User: The target is a bacterial ATP-binding protein: MQQGESLTLEFKSDAKCLPDCDLIAAVVSLANTNGGSLILGVEGSGEVTGLHRKHQSMQGLSAFIANKTTPPVFVEVIGHQLDDCTIAQIIVQKSRQLISTSEDLLQHRRFVVA

The starting nanobody, numbered sequentially, is: EVQLVESGGGLVQPGGSLRLSCAASGGTFRSLYVGWFRQAPGKEREFVAAIFVIIGVTAYADSVKGRFTISADNSKNTAYLQMNSLKPEDTAVYYCAKMRGDDPDDWGQGTLVTVSS

Computed backbone of the complex, before any changes:
């Protein structure tokens, strides 16, 4: 755990195959606020539902995220195999620079402030 | 409905140690995400530590990092807070809570920790 940072856990359901744009927006929001972990395959309530079958491989996900962010955000991706499913943890460090995508992500940053 | 019961509080000398427990009961959880908070007299509750048990992700407030360790036994639905090198400033009522994101949702009753000579 990095010294001086509080843990932020953001849960995102993947039951209906989370769109790439929503994944990138969540990463950017964490990078522009306090950093933290984005947990895919967990409902907002905390219920573990697992990754969609199309997302069972985390191969290339870090590179994909870096390519979709400006400046590039480099994340660590950890897959967690549970008894009945897999979930993914995407570790996002707080950025010193404002991160954006091809979409306007300043609105997503304000969405997280709730 | 889930119930949280804290235990392990008490009186301890500066430099001493205590281990707090937070037992969850009254329901079946697929996942346990638990935070510890504390409230000293006249102050607001402040975050101490949290754990997302199923994958072991932890977080600590700067004031306790290196001295406190949060852990869990998923088979017992119990989270633990090991508090070492205790200081008078750690005196507070300690609460565990079921977490939803960064926000506590369901609170326990609290357990008093007093660090005094």
């Amino acid at each position: 755990m990095q010294q001086g940072e509080s843990l932020t856990l953001e849960f995102k359901s993947d039951a209906k195959c989370l769109p790439d744009c929503d994944l990138i927006a969540a990463v950017v929001s964490l990078a522009n606020t306090n950093g933290g972990s984005l947990i895919l395959g967990v409902e907002g309530s905390g219920e573990v539902t697992g990754l969609h079958r199309k997302h069972q491989s985390m191969q290339g996900l870090s590179a994909f995220i870096a390519n979709k962010t400006t400046p590039p955000v480099f994340v660590e991706v950890i897959g967690h195999q549970l008894d009945d499913c897999t979930i993914a943890q995407i570790i996002v460090q707080k950025s010193r620079q404002l991160i954006s995508t091809s979409e306007d992500l300043l609105q997503h940053r304000r969405f997280v402030v709730a | 409905e889930v119930q949280l019961v804290e235990s392990g509080g008490g009186l301890v000398q500066p430099g001493g140690s205590l281990r707090l427990s937070c037992a969850a009961s009254g329901g079946t959880f697929r996942s346990l995400y638990v935070g510890w908070f504390r409230q000293a007299p006249g102050k607001e509750r402040e975050f101490v530590a949290a754990i997302f048990v199923i994958i072991g992700v932890t977080a600590y407030a700067d004031s306790v990092k290196g001295r406190f360790t949060i852990s869990a036994d998923n088979s017992k639905n119990t989270a633990y807070l090991q508090m070492n090198s205790l200081k008078p400033e750690d005196t507070a009522v300690y609460y565990c809570a079921k977490m939803r994101g960064d926000d506590p949702d369901d609170w326990g009753q609290g357990t008093l920790v007093t660090v005094s000579s």

Expert: All structures and outcomes here come from computer prediction, with nothing measured in an assay.

User: The first candidate makes V57W in the binder's CDR2 and R100Y in CDR3. V57 grazes target L9 and Q89, and R100 grazes G44 and S45. What happens?

Expert: The pair is predicted to improve binding and becomes the parent. W57 brushes target E5, S6 and Q89, while Y100 finds no lasting contact. The binder shifts, bringing its F52 against target I39, which may help.

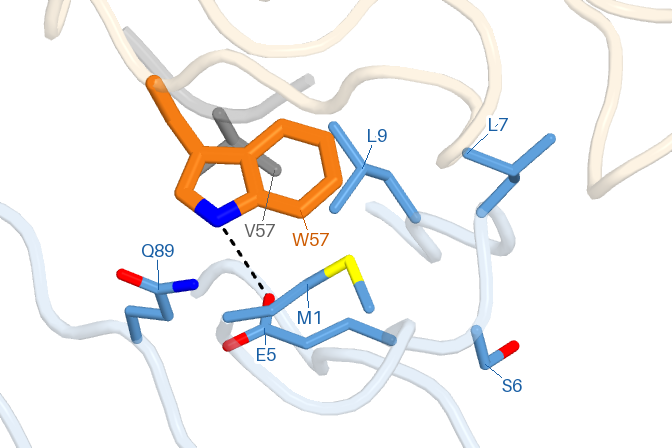
V57W near target E5, S6 and Q89, with the old side chain gray, the new orange and the target blue. In every panel, a dashed line is a polar contact in that particular model; the description keeps to bonds found in a majority of the models.

User: Next come S31H, F52Y, I54A and Y100F. Binder S31 hydrogen-bonds to target G46's backbone, F52 contacts L9, F11 and I39, I54 contacts V48 and L82, and Y100 is free.

Expert: This candidate is more likely to bind, by the model, and all four carry forward. H31 meets target E47 and V48, bonding to V48's backbone. Y52 keeps L9 and F11 and bonds to G46's backbone. F100 covers G44 and S45, while A54 makes only light contact. Ring packing and backbone bonds plausibly contribute together.

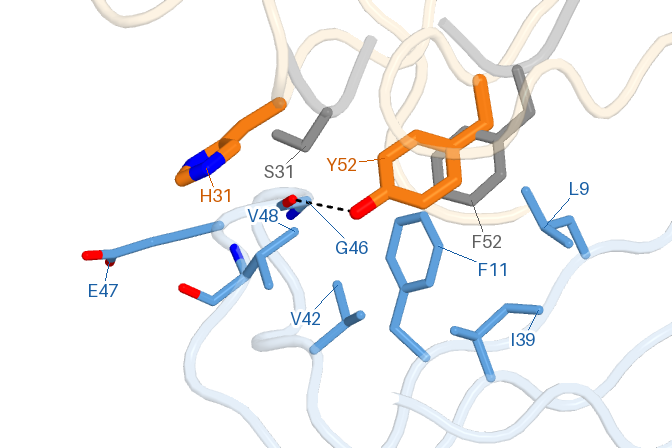
F52Y and S31H beside target L9, F11, G46 and V48.

User: What about H31N, W57A, F100D and D105E? The three rings touch target E47 and V48, L7 and L9, and G44 and S45, respectively; binder D105 is free.

Expert: They are predicted to impair binding. N31 loses the V48 bond and A57 keeps only target L9. D100 bonds to target S45's backbone, probably too little to repay the lost packing.

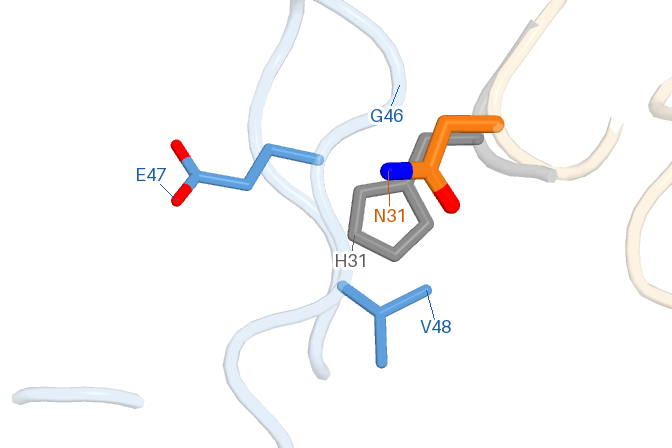
H31N near target G46, E47 and V48.

User: And R30K with I55V? Binder R30 forms a salt bridge with target D83, and I55 touches H80.

Expert: By the model, this is much less likely to bind. Both contacts survive, but binder H31 and Y52 lose their backbone bonds, so even conservative substitutions may unsettle neighbours.

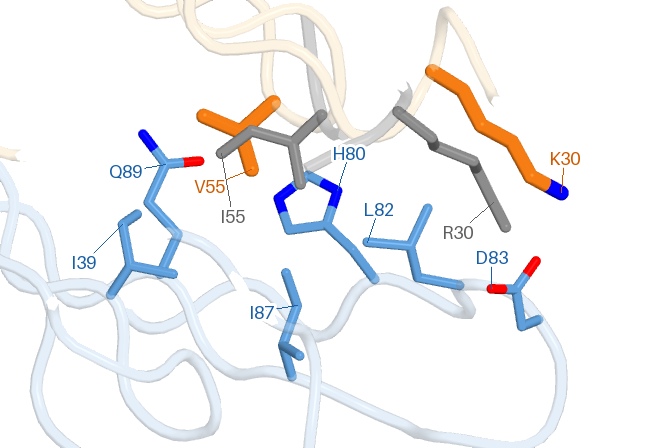
I55V and R30K near target H80 and D83.

User: Consider R30H, A50I, A59L and D102S. Binder R30 pairs with target D83, A50 and A59 skim L7, and D102 rests against it.

Expert: The set is predicted to impair binding sharply. I50 and L59 reach target L7, and S102 meets T8. Losing the salt bridge and binder H31's backbone bond may outweigh that.

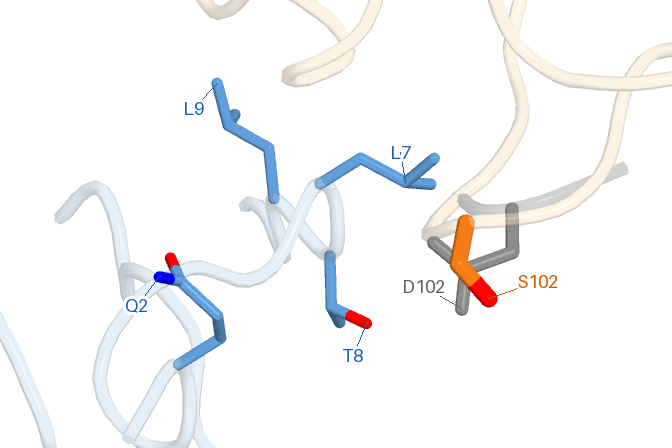
D102S near target L7 and T8.

User: How about Y33I, I55R, F100H and G101N? Binder Y33 touches target L9 and F11, I55 touches H80, F100 covers G44 and S45, and G101 grazes L9.

Expert: Binding is far less likely, by the model, and the binder cannot be placed reliably. Removing Y33's ring while making other contacts polar may disrupt the hydrophobic interface.

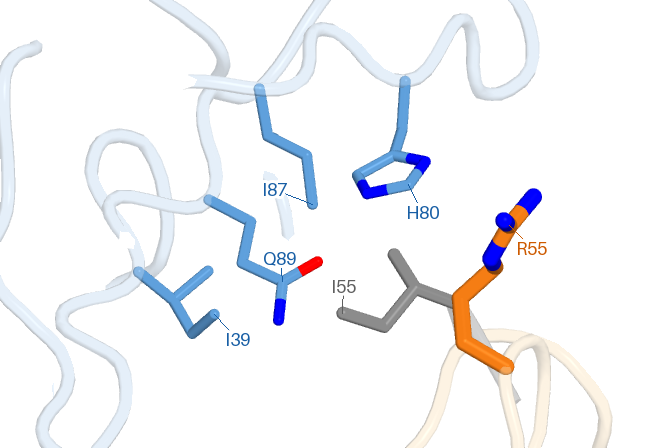
I55R near target H80 and Q89.

User: Suppose we take W57K and D102S. Binder W57 lies against target L7 and L9, and D102 against L7.

Expert: The pair is predicted to impair binding greatly. K57 only brushes target S37 and Q89, and S102 skims L7 and T8. Charged, flexible lysine probably covers leucines poorly.

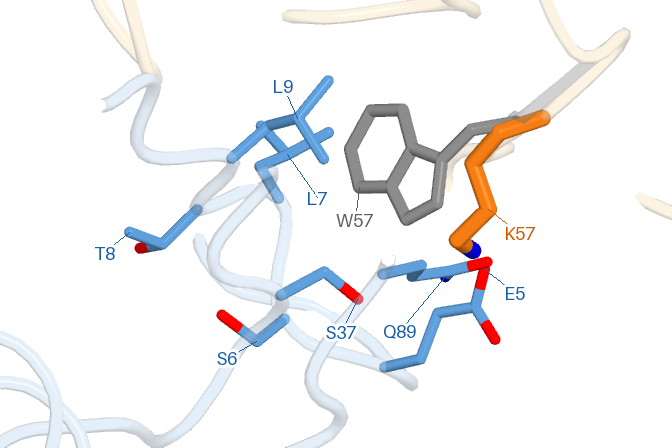
W57K near target L7, L9, S37 and Q89.

User: Next are H31Q, Y33W, G101F and D102Y. Binder H31 touches target E47 and V48, Y33 touches L9 and F11, G101 grazes L9, and D102 meets L7.

Expert: This candidate is much less likely to bind, by the model, with no dependable placement. The larger rings might crowd the site.

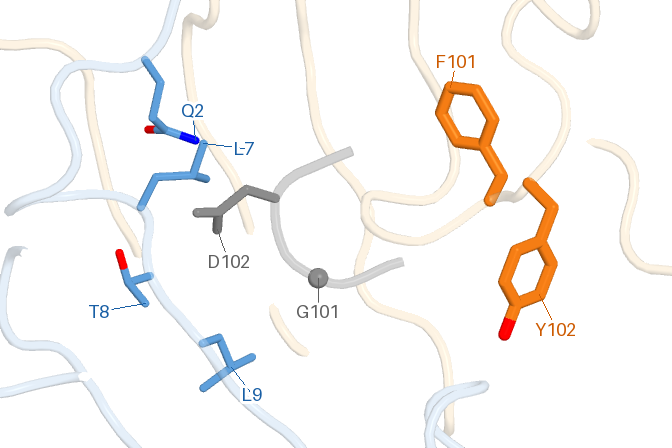
D102Y and G101F, overlaid on the parent's pose, near target L7 and L9.

User: What does K98N do? This CDR3 lysine just grazes target S45.

Expert: It is predicted to improve binding, giving a new parent. N98 has no lasting contact, so the benefit seems indirect. As the binder shifts, H31 bonds to target D83, A54 settles against L82 and I55 reaches Q89, though H31 and Y52 give up their backbone bonds.

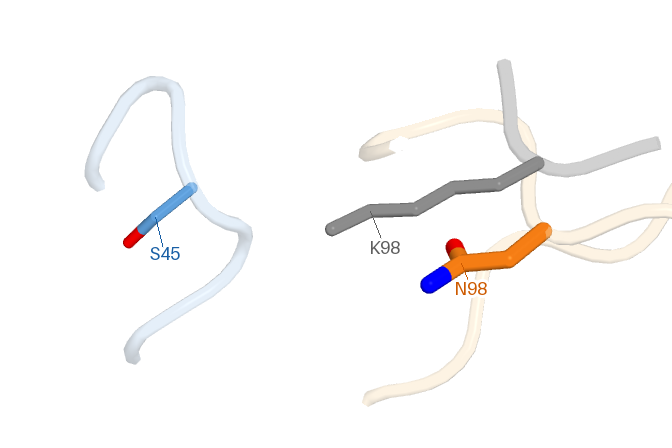
K98N near target S45.

User: And F100P? Binder F100 now covers target F11, S45 and G46.

Expert: Proline makes binding far less likely, by the model. P100 loses those contacts, and binder Y33 leaves target F11. The phenyl ring apparently matters, though proline may also distort the loop.

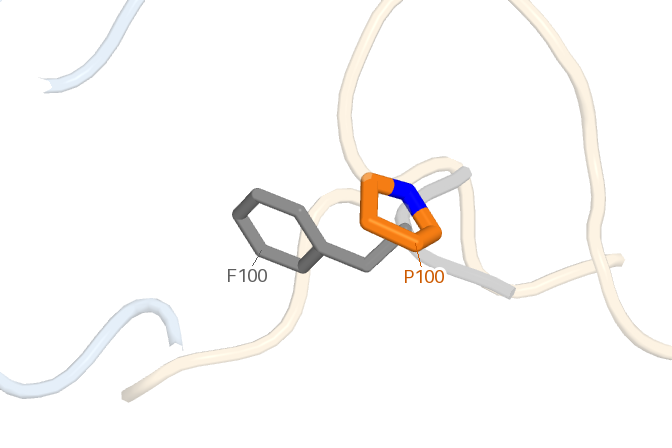
F100P, with the parent overlaid on the new pose.

User: What about Y33L with F100Y? Both binder rings touch target F11, with Y33 also on L9 and F100 on S45 and G46.

Expert: Together they are predicted to impair binding severely. L33 keeps only target L9, while Y100 touches F11 and bonds to L9's backbone. Binder H31 loses target D83, suggesting the parent's fit is disturbed.

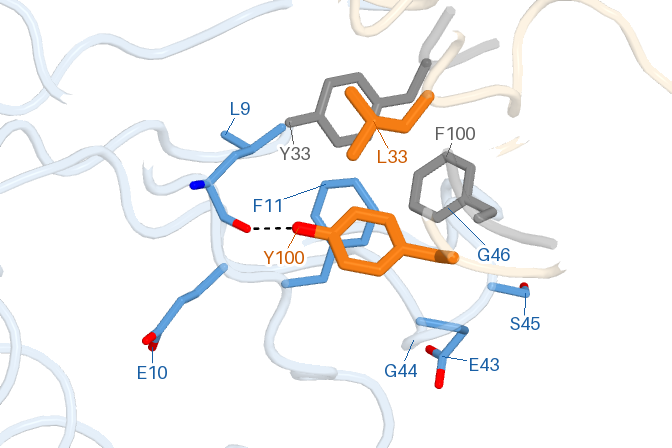
F100Y and Y33L beside target L9 and F11.

User: Consider H31V, Y33R, Y52V and W57Y. Binder H31 touches target V48, L82 and D83, Y33 and Y52 share L9 and F11, and W57 spans L7 to L9.

Expert: By the model, the candidate is far less likely to bind. It sits differently, with R33, V52 and Y57 around target L82 and V31 detached. Losing the rings on target L9 and F11 probably removes its anchor.

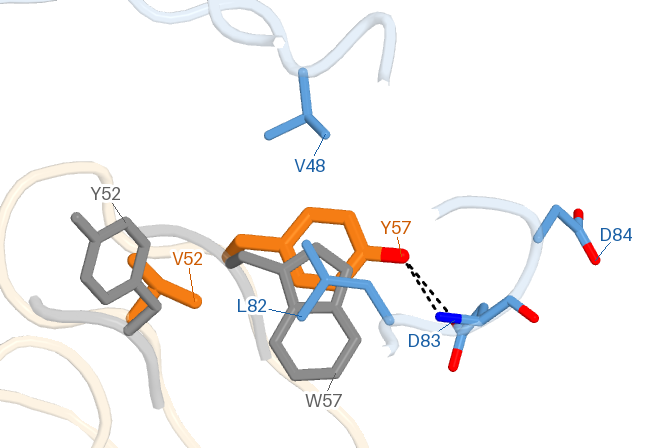
W57Y and Y52V near target V48, L82 and D83, with the parent overlaid on the new pose.

User: And D103E, where the binder has no lasting target contact?

Expert: Predicted binding is essentially unchanged, so the parent stays. E103 keeps the charge and also stays clear of the target.

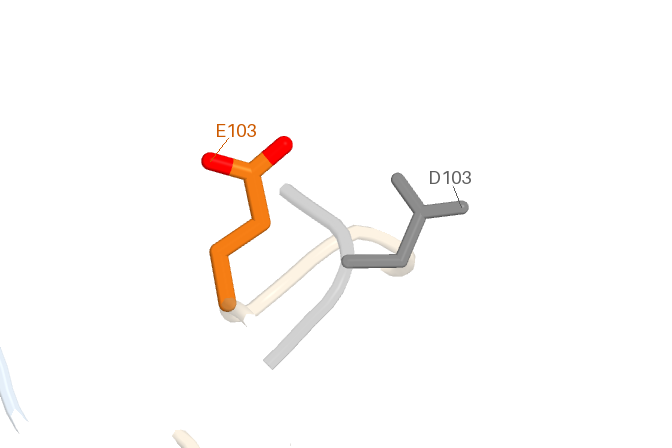
D103E, with the parent overlaid on the new pose.

User: What about V34I? This CDR1 valine has no stable target contact.

Expert: It is about as likely to bind, by the model, and is not kept. I34 adds no contact.

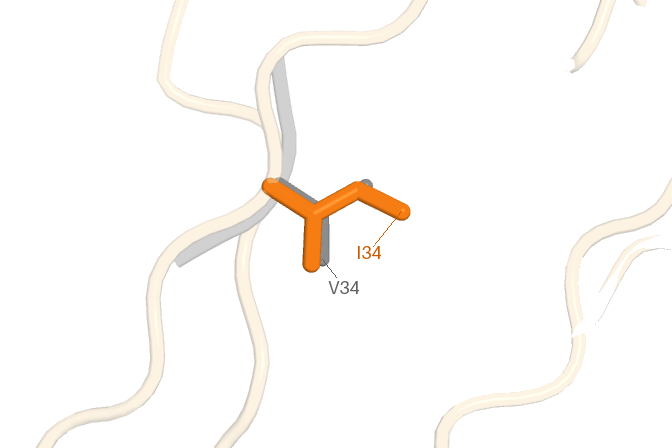
V34I, with no target residue nearby.

User: Now combine F100Y and D103E. Binder F100 covers target F11, S45 and G46; D103 is free.

Expert: This is predicted to impair binding markedly. Y100 moves to target G44 and S45, leaving F11, and binder H31 loses target D83. Since D103E alone is neutral, the added hydroxyl probably suits this parent poorly.

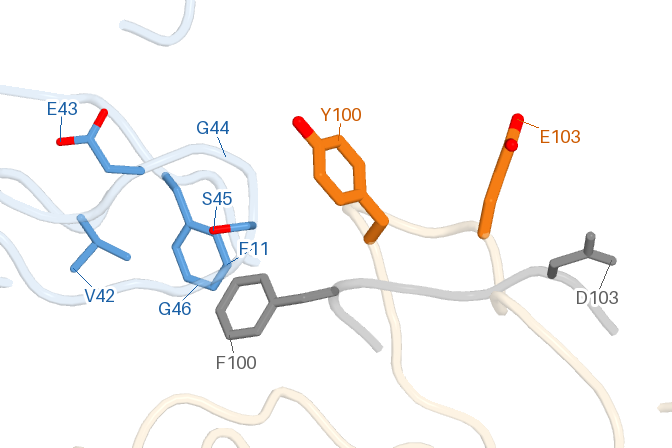
F100Y and D103E, with target F11, G44 and S45.

User: How about R30L, Y33A, Y52M and F100L? Binder R30 touches target L82, while the three rings surround F11, with Y33 and Y52 also on L9.

Expert: The model finds binding much less likely and offers no reliable placement. Nonaromatic side chains may be unable to replace that ring cluster.

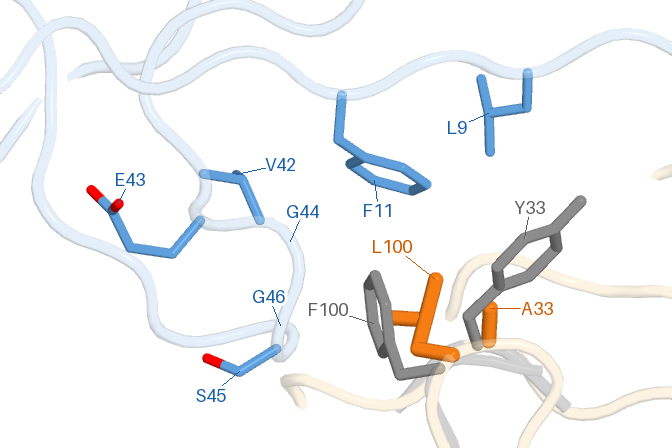
F100L and Y33A, overlaid on the parent's pose, near target L9 and F11.

User: And W57A with F100D? Binder W57 spans target L7 to L9, and F100 covers F11, S45 and G46.

Expert: They are predicted to impair binding heavily, leaving the placement uncertain. Alanine offers little surface, and aspartate's charge probably suits target F11 poorly.

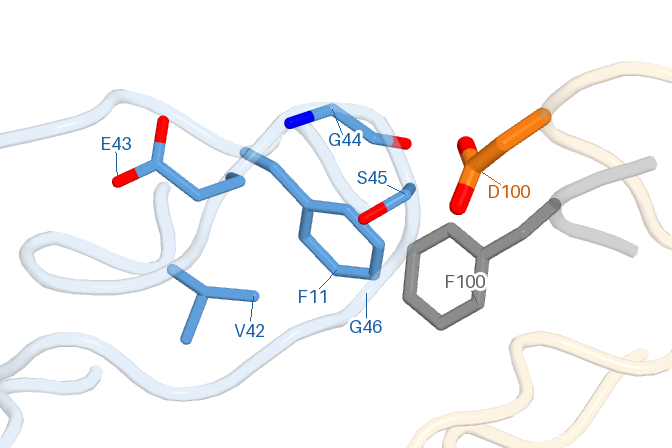
F100D near target F11, S45 and G46.

User: Which design is best overall?

Expert: The parent carrying S31H, F52Y, I54A, V57W, K98N and R100F is far more likely to bind than the start, by the model, and its interface is confidently predicted.

Its sequence is: EVQLVESGGGLVQPGGSLRLSCAASGGTFRHLYVGWFRQAPGKEREFVAAIYVAIGWTAYADSVKGRFTISADNSKNTAYLQMNSLKPEDTAVYYCANMFGDDPDDWGQGTLVTVSS

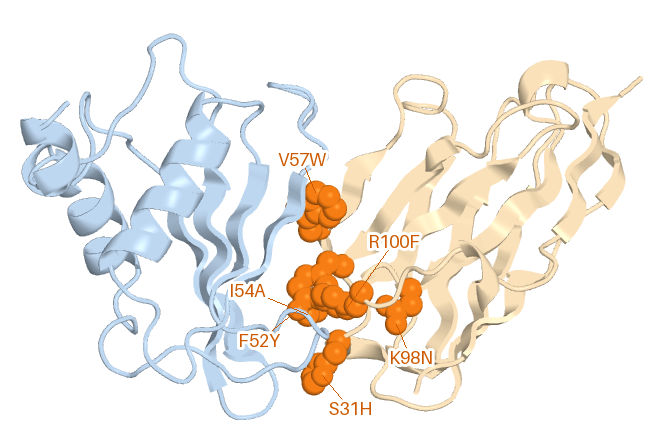
The whole final complex, with the target pale blue, the binder pale orange and changed side chains as orange spheres.

User: What does this target want from a binder?

Expert: The predictions favor aromatic rings over the target's hydrophobic strand residues: binder Y33 and Y52 on L9 and F11, W57 along L7 to L9, and F100 on F11 and the S45–G46 loop. Binder F47 and A59 also cover target L7.

Alongside, they favor binder H31, which can both pack and hydrogen-bond, at target V48, L82 and D83. Binder R30 and small A54 meet target L82, and hydrophobic I55 meets H80 and Q89. Asparagine beats lysine at binder position 98, apparently indirectly.

They disfavor proline or tyrosine in place of this design's F100. Candidates that shrink or charge the aromatic positions, or add bulk near target L7, also fare poorly, though those substitutions come in groups, so individual blame is uncertain.